# Nanobody mutations against a DUF551 protein

A tryptophan sits in a loop of the target, a DUF551 domain-containing protein from Pasteurellaceae, beside two phenylalanines and a tyrosine on strands. The binder is a nanobody facing this site. All structures here are computer models, and the effects on binding are calculated from them rather than measured.

Target sequence: MESPELVEHNGWIKCTDKLPTLRPTGSSTWVLLWGLEEETDNEETMFQGFMFKGGIFYSESGKCHQVTHWQPLPSPPVTK

Starting nanobody: QVQLQESGGGLVQAGGSLRLSCAASGRRLFKLIPGWFRQAPGKEREFVAAIIFLDGETKYVDSVKGRFTISRDNSKNTVYLEMNSLKPEDTAVYYCGAVDLAEGEYDREGDYAYWGQGTQVTVSS

Numbering runs sequentially along each chain, without an antibody scheme. Mutations are always in the binder, and each mutant is built on and compared with the best design so far.

1. Binder L54, in CDR2, packs against target F50, F52 and Y58. Binder L101, in CDR3, touches target S27, F50 and F52, and its backbone hydrogen-bonds to R23 and T25. What do L54Y and L101I do? Prediction: The modelled interaction gets much weaker. No reliable pose emerges; tyrosine may crowd the target's rings, but neither mutation can be singled out.

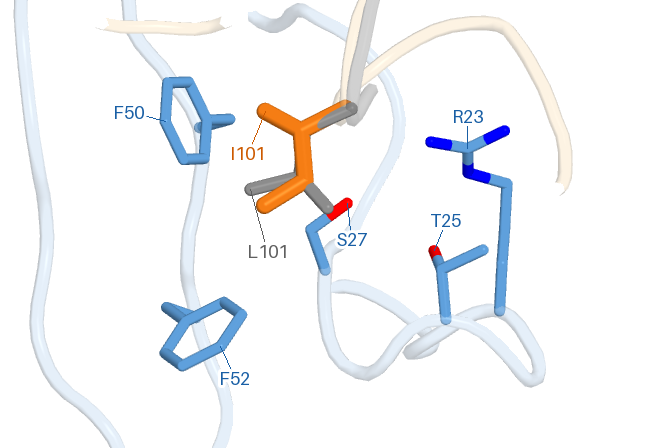
L101I near target R23, T25, S27, F50 and F52, with the old side chain gray, the new one orange and the target blue. Dashes in these pictures mark polar contacts in a single prediction; a bond that most other predictions lack is treated as absent in the text.

2. Binder I52, in CDR2, rests on target T25 and F52, next to L54's aromatic patch. How does I52L with L54K fare? Prediction: Predicted affinity is far lower, and the model cannot place the binder confidently. Burying lysine's charge among rings is a plausible cost.

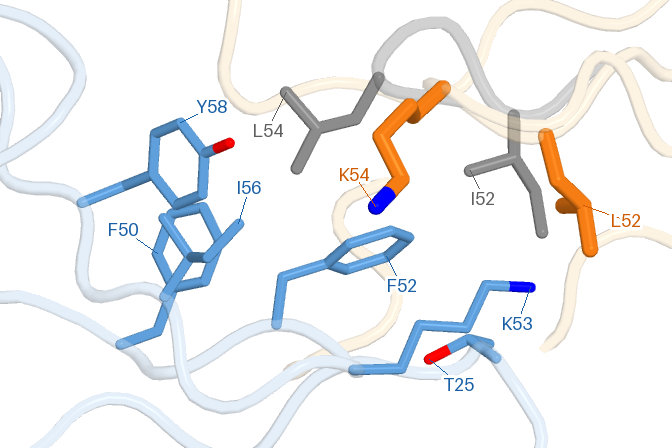
L54K and I52L, laid onto the earlier pose, with target T25, F50, F52 and Y58.

3. Binder L54 lies on three target rings, and E103, in CDR3, leans on target W30. What follows from L54M and E103D? Prediction: The predicted effect is negative. M54 keeps all three rings, and D103 trades packing for a hydrogen bond to W30. Binder K31 gains backbone partners in target S59 and E60, but binder F30 and D100 lose packing on G62 and W30 respectively. The new bonds apparently do not compensate.

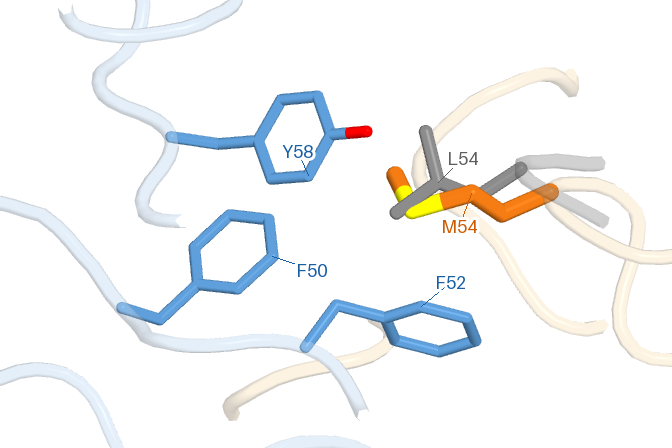
L54M with target F50, F52 and Y58.

4. Binder D55, in CDR2, touches target F52 and forms a salt bridge with K53, while L101 meets F50 and F52. What about D55G with L101Y? Prediction: The pair is predicted to be very damaging, and no credible pose results. Glycine cannot make the salt bridge, and tyrosine may be too bulky.

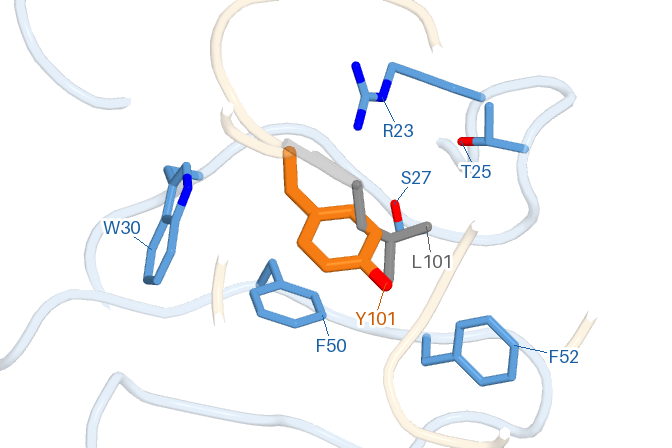
L101Y with target R23, T25, S27, W30, F50 and F52.

5. In CDR3, binder E103 touches target W30 and E105 pairs with target R23. What happens with E103R and E105D? Prediction: The mutations are predicted to be tolerated, with essentially no change. R103 still lies against W30 and adds a backbone hydrogen bond to R23, perhaps offsetting the salt bridge that the shorter D105 loses.

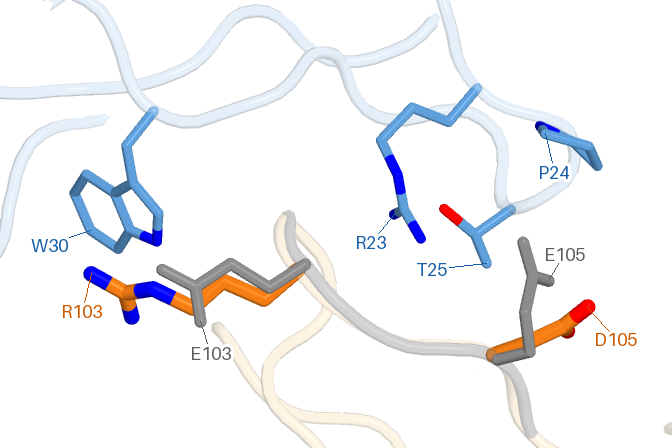
E103R and E105D with target R23, P24, T25 and W30.

6. Binder F30, in CDR1, contacts target Y58 and G62, and L54 covers the aromatic patch. How do F30Y and L54A compare? Prediction: This mutant is predicted to bind far more weakly, without a dependable pose. Alanine probably leaves the rings uncovered, though the added hydroxyl could also matter.

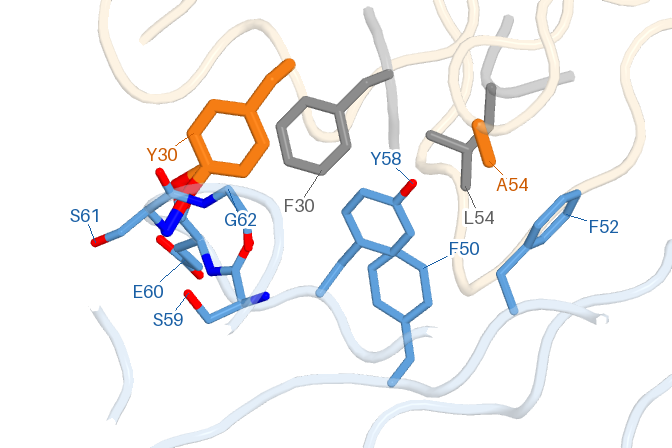
F30Y and L54A with target F50, F52, Y58, E60 and G62.

7. Binder R28, in CDR1, has no lasting target contact, while L101 touches target S27, F50 and F52. What do R28N and L101V bring? Prediction: Predicted affinity is higher, and both are carried forward. N28 hydrogen-bonds to the backbone of target E60. V101 keeps its backbone bonds and packs on T25 instead of F52. Binder F30 gains target E60 and S61, and E105 gains P24. The smaller valine may let the loops settle closer, but credit is shared.

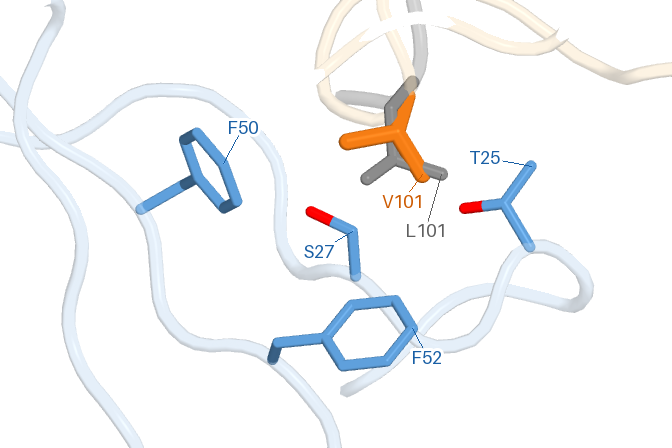
L101V with target T25, S27, F50 and F52.

8. Binder D55 pairs with target K53, and Y106, in CDR3, only grazes target P24 and T25. What is the effect of D55N and Y106F? Prediction: The modelled interaction gets weaker. F106 remains marginal, and N55 keeps F52 but loses K53, suggesting that the negative charge matters.

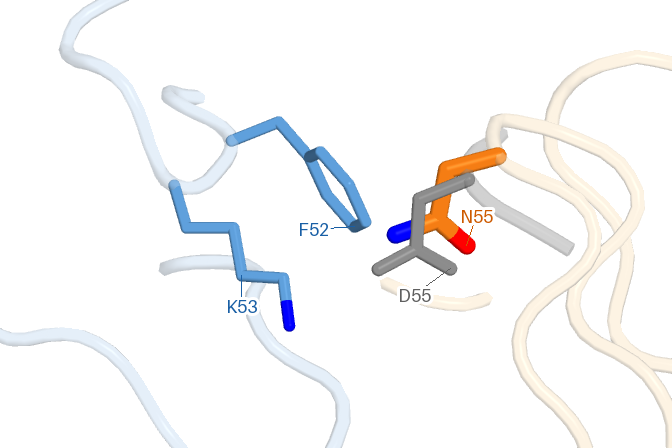
D55N with target F52 and K53.

9. In CDR3, binder A102 nestles against target T29, W30 and F50, Y106 skims the site, and A113 has no stable contact. What comes of A102P, Y106W and A113T? Prediction: The mutant is predicted to bind more tightly and becomes the best design so far. P102 keeps its neighbours and adds a backbone bond to target R23, W106 packs on T25, and T113 stays clear. Binder E103 replaces D100 in hydrogen-bonding to W30, while V101 loses its T25 bond. Proline may stiffen the loop usefully, and tryptophan offers more surface.

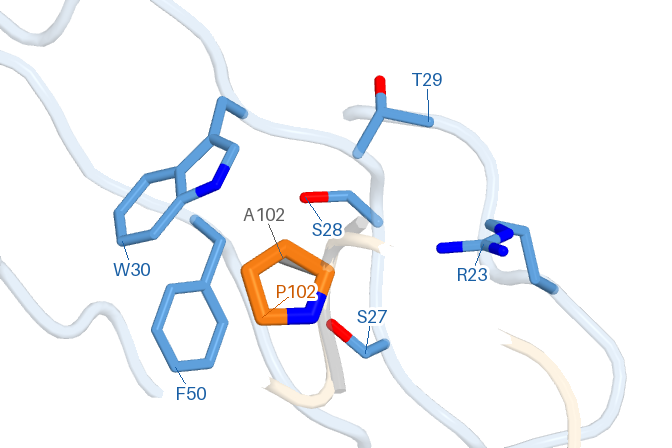
A102P with target R23, T29, W30 and F50.

10. Neither binder P34, in CDR1, nor E109, in CDR3, touches the target consistently. Do P34I and E109I matter? Prediction: They are predicted to be advantageous, and both are kept. Neither isoleucine makes a steady contact, so the contacts do not explain the gain.

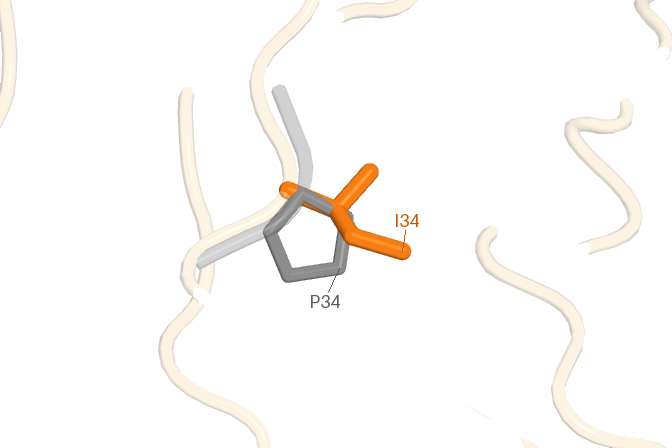
P34I, with no target residue close enough to draw.

11. Binder F30 now spans target Y58, E60, S61 and G62, D55 pairs with K53, and D100 just brushes W30. How do F30Y, D55Y and D100N fare? Prediction: The predicted effect is strongly negative. Y30 hydrogen-bonds to the target backbone and Y55 to Y58, while N100 makes no steady contact. The D55 salt bridge goes, as does packing of binder L54 on F50 and K31 on E60. These losses seem to outweigh the new bonds.

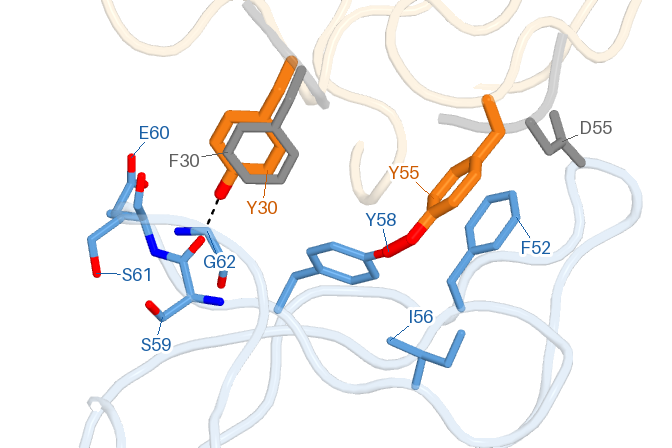
F30Y and D55Y with target F52, Y58, S59, E60 and G62.

12. Binder L54 and V101 both touch target F50, and D55 holds target K53. What do L54I, D55N and V101A do? Prediction: Predicted affinity is much lower. I54 misses F50, N55 loses K53, and A101 keeps only its backbone bond to R23. Binder contacts with target E60 and S61 also thin out. Uncovering F50 and removing the charge are both likely costs.

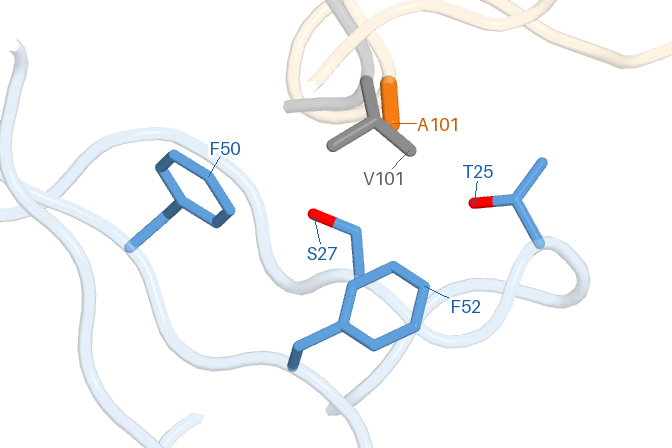
V101A with target T25, S27, F50 and F52.

13. Binder I33, in CDR1, lightly touches target T25, on which W106 packs. What about I33R with W106L? Prediction: The modelled interaction gets far weaker, and the pose is unresolved. Arginine may fit poorly here, and leucine offers less surface than tryptophan.

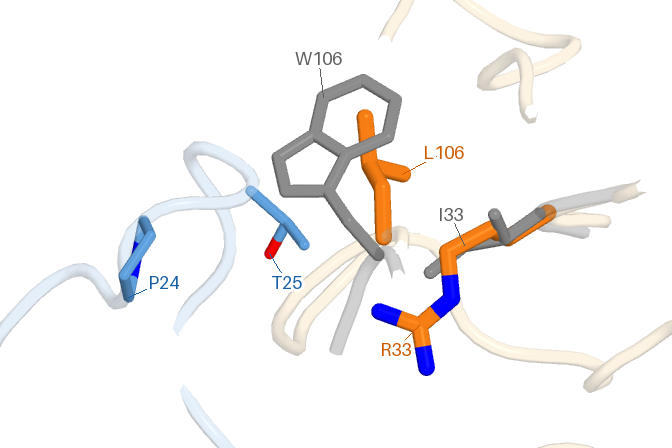
W106L and I33R, laid onto the earlier pose, with target P24 and T25.

14. Binder P102 sits against target T29, W30 and F50. It holds target R23 through its backbone, as E105 does by a salt bridge. What follows from P102Q and E105I? Prediction: The pair is predicted to be highly damaging. Q102 keeps the packing, but both links to R23 vanish, and binder E103 stops packing on W30. New backbone bonds from binder V101 and E103 apparently fall short. Since the salt bridge was expendable in mutant 5, losing proline may contribute.

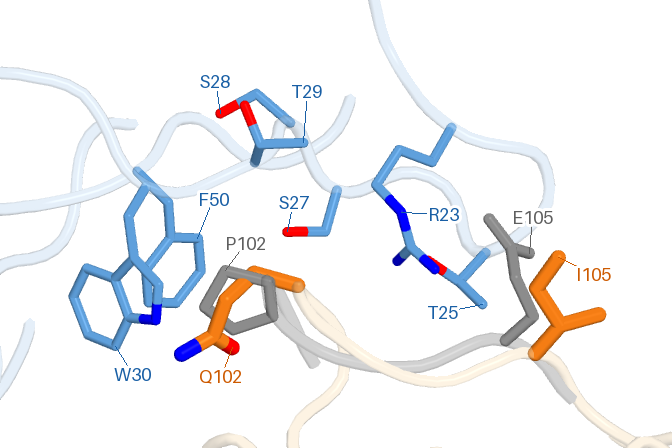
P102Q and E105I with target R23, T25, T29, W30 and F50.

15. Binder F30 lies along target Y58 and the following loop, E57 in CDR2 pairs with target K53, and G104 in CDR3 bonds to R23 through its backbone. What happens with F30Y, E57R and G104E? Prediction: The mutant is predicted to bind much more weakly. Y30 retains only G62, and E104 loses the R23 bond. R57 reaches the backbone of T25 but puts a positive charge near K53, probably causing repulsion.

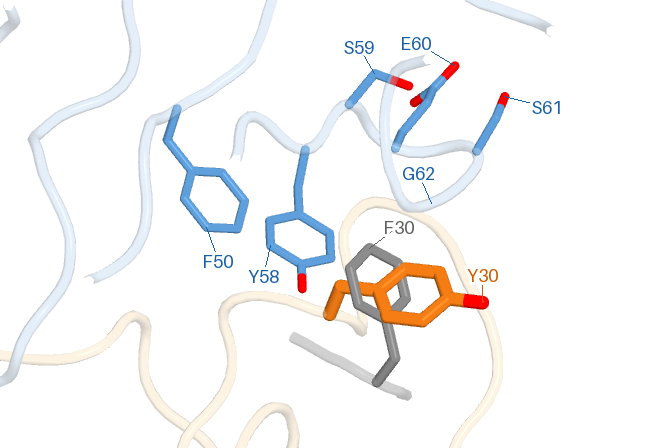
F30Y with target F50, Y58, E60, S61 and G62.

16. Binder I52 contacts target T25 and F52, and G104 bonds to target R23. How do I52V and G104R compare? Prediction: Predicted affinity falls sharply. V52 no longer reaches T25, and R104 loses the R23 bond. Binder E103 gains a backbone bond to R23, but E105's salt bridge breaks. As with G104E, a long side chain may disturb a turn suited to glycine.

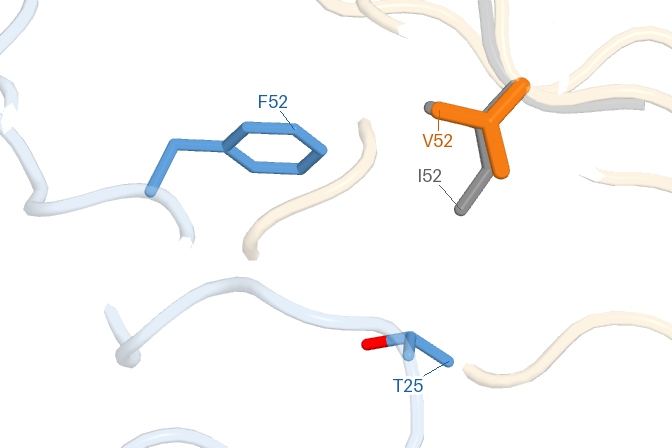
I52V with target T25 and F52.

17. Binder I52 fits against target T25 and F52, and D100 makes slight contact with W30. What do I52Y and D100Y do? Prediction: The predicted effect is severely negative, with no trustworthy pose. Either new ring may be too large for its space.

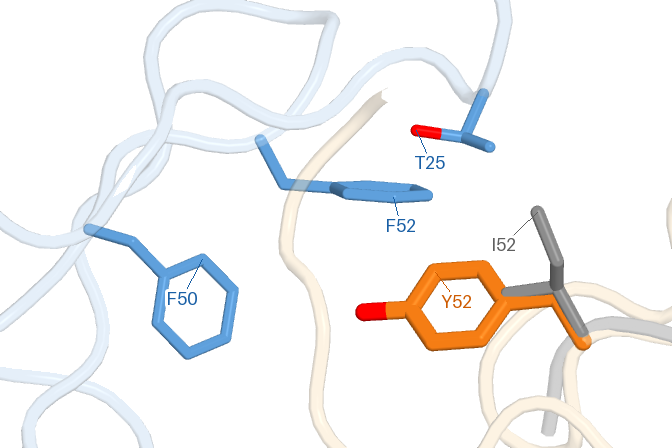
I52Y, laid onto the earlier pose, with target T25, F50 and F52.

The best design overall is mutant 10, carrying R28N, P34I, L101V, A102P, Y106W, E109I and A113T. Its modelled interface is confident, and it is predicted to bind far more tightly than the start.

Final nanobody: QVQLQESGGGLVQAGGSLRLSCAASGRNLFKLIIGWFRQAPGKEREFVAAIIFLDGETKYVDSVKGRFTISRDNSKNTVYLEMNSLKPEDTAVYYCGAVDVPEGEWDRIGDYTYWGQGTQVTVSS

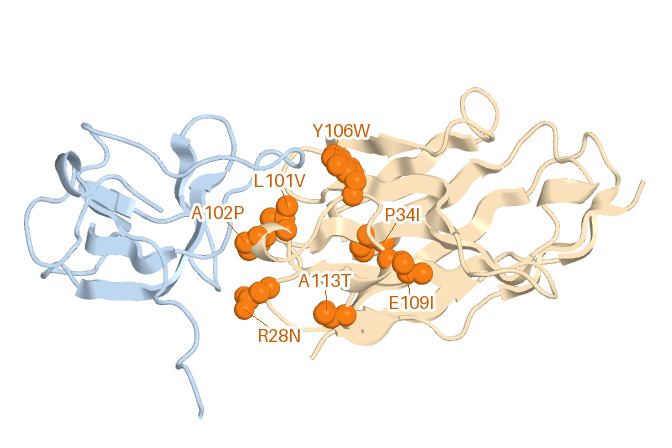
The final complex, with the target pale blue, the binder pale orange and the mutated side chains as orange spheres.

What does this target want? Every mutant combines mutations, so single-position lessons are inferences. The predictions favor close hydrophobic cover of target F50, F52 and Y58, using isoleucine at binder position 52, leucine at 54, valine at 101 and phenylalanine at 30. They favor proline at 102 against target W30, tryptophan at 106 against T25, and asparagine at 28 for the E60 backbone. Target K53 suits acidic side chains at binder 55 and 57, while R23 is held by the backbone of 101, 102 and glycine 104, helped by glutamate at 105.

The predictions disfavor tyrosine at binder 30, 52, 54 or 101, alanine at 54 or 101, a positive charge at 54 or 57, loss of the charge at 55, and long side chains at 104. Extra hydrogen bonds appear to be a poor trade for lost packing.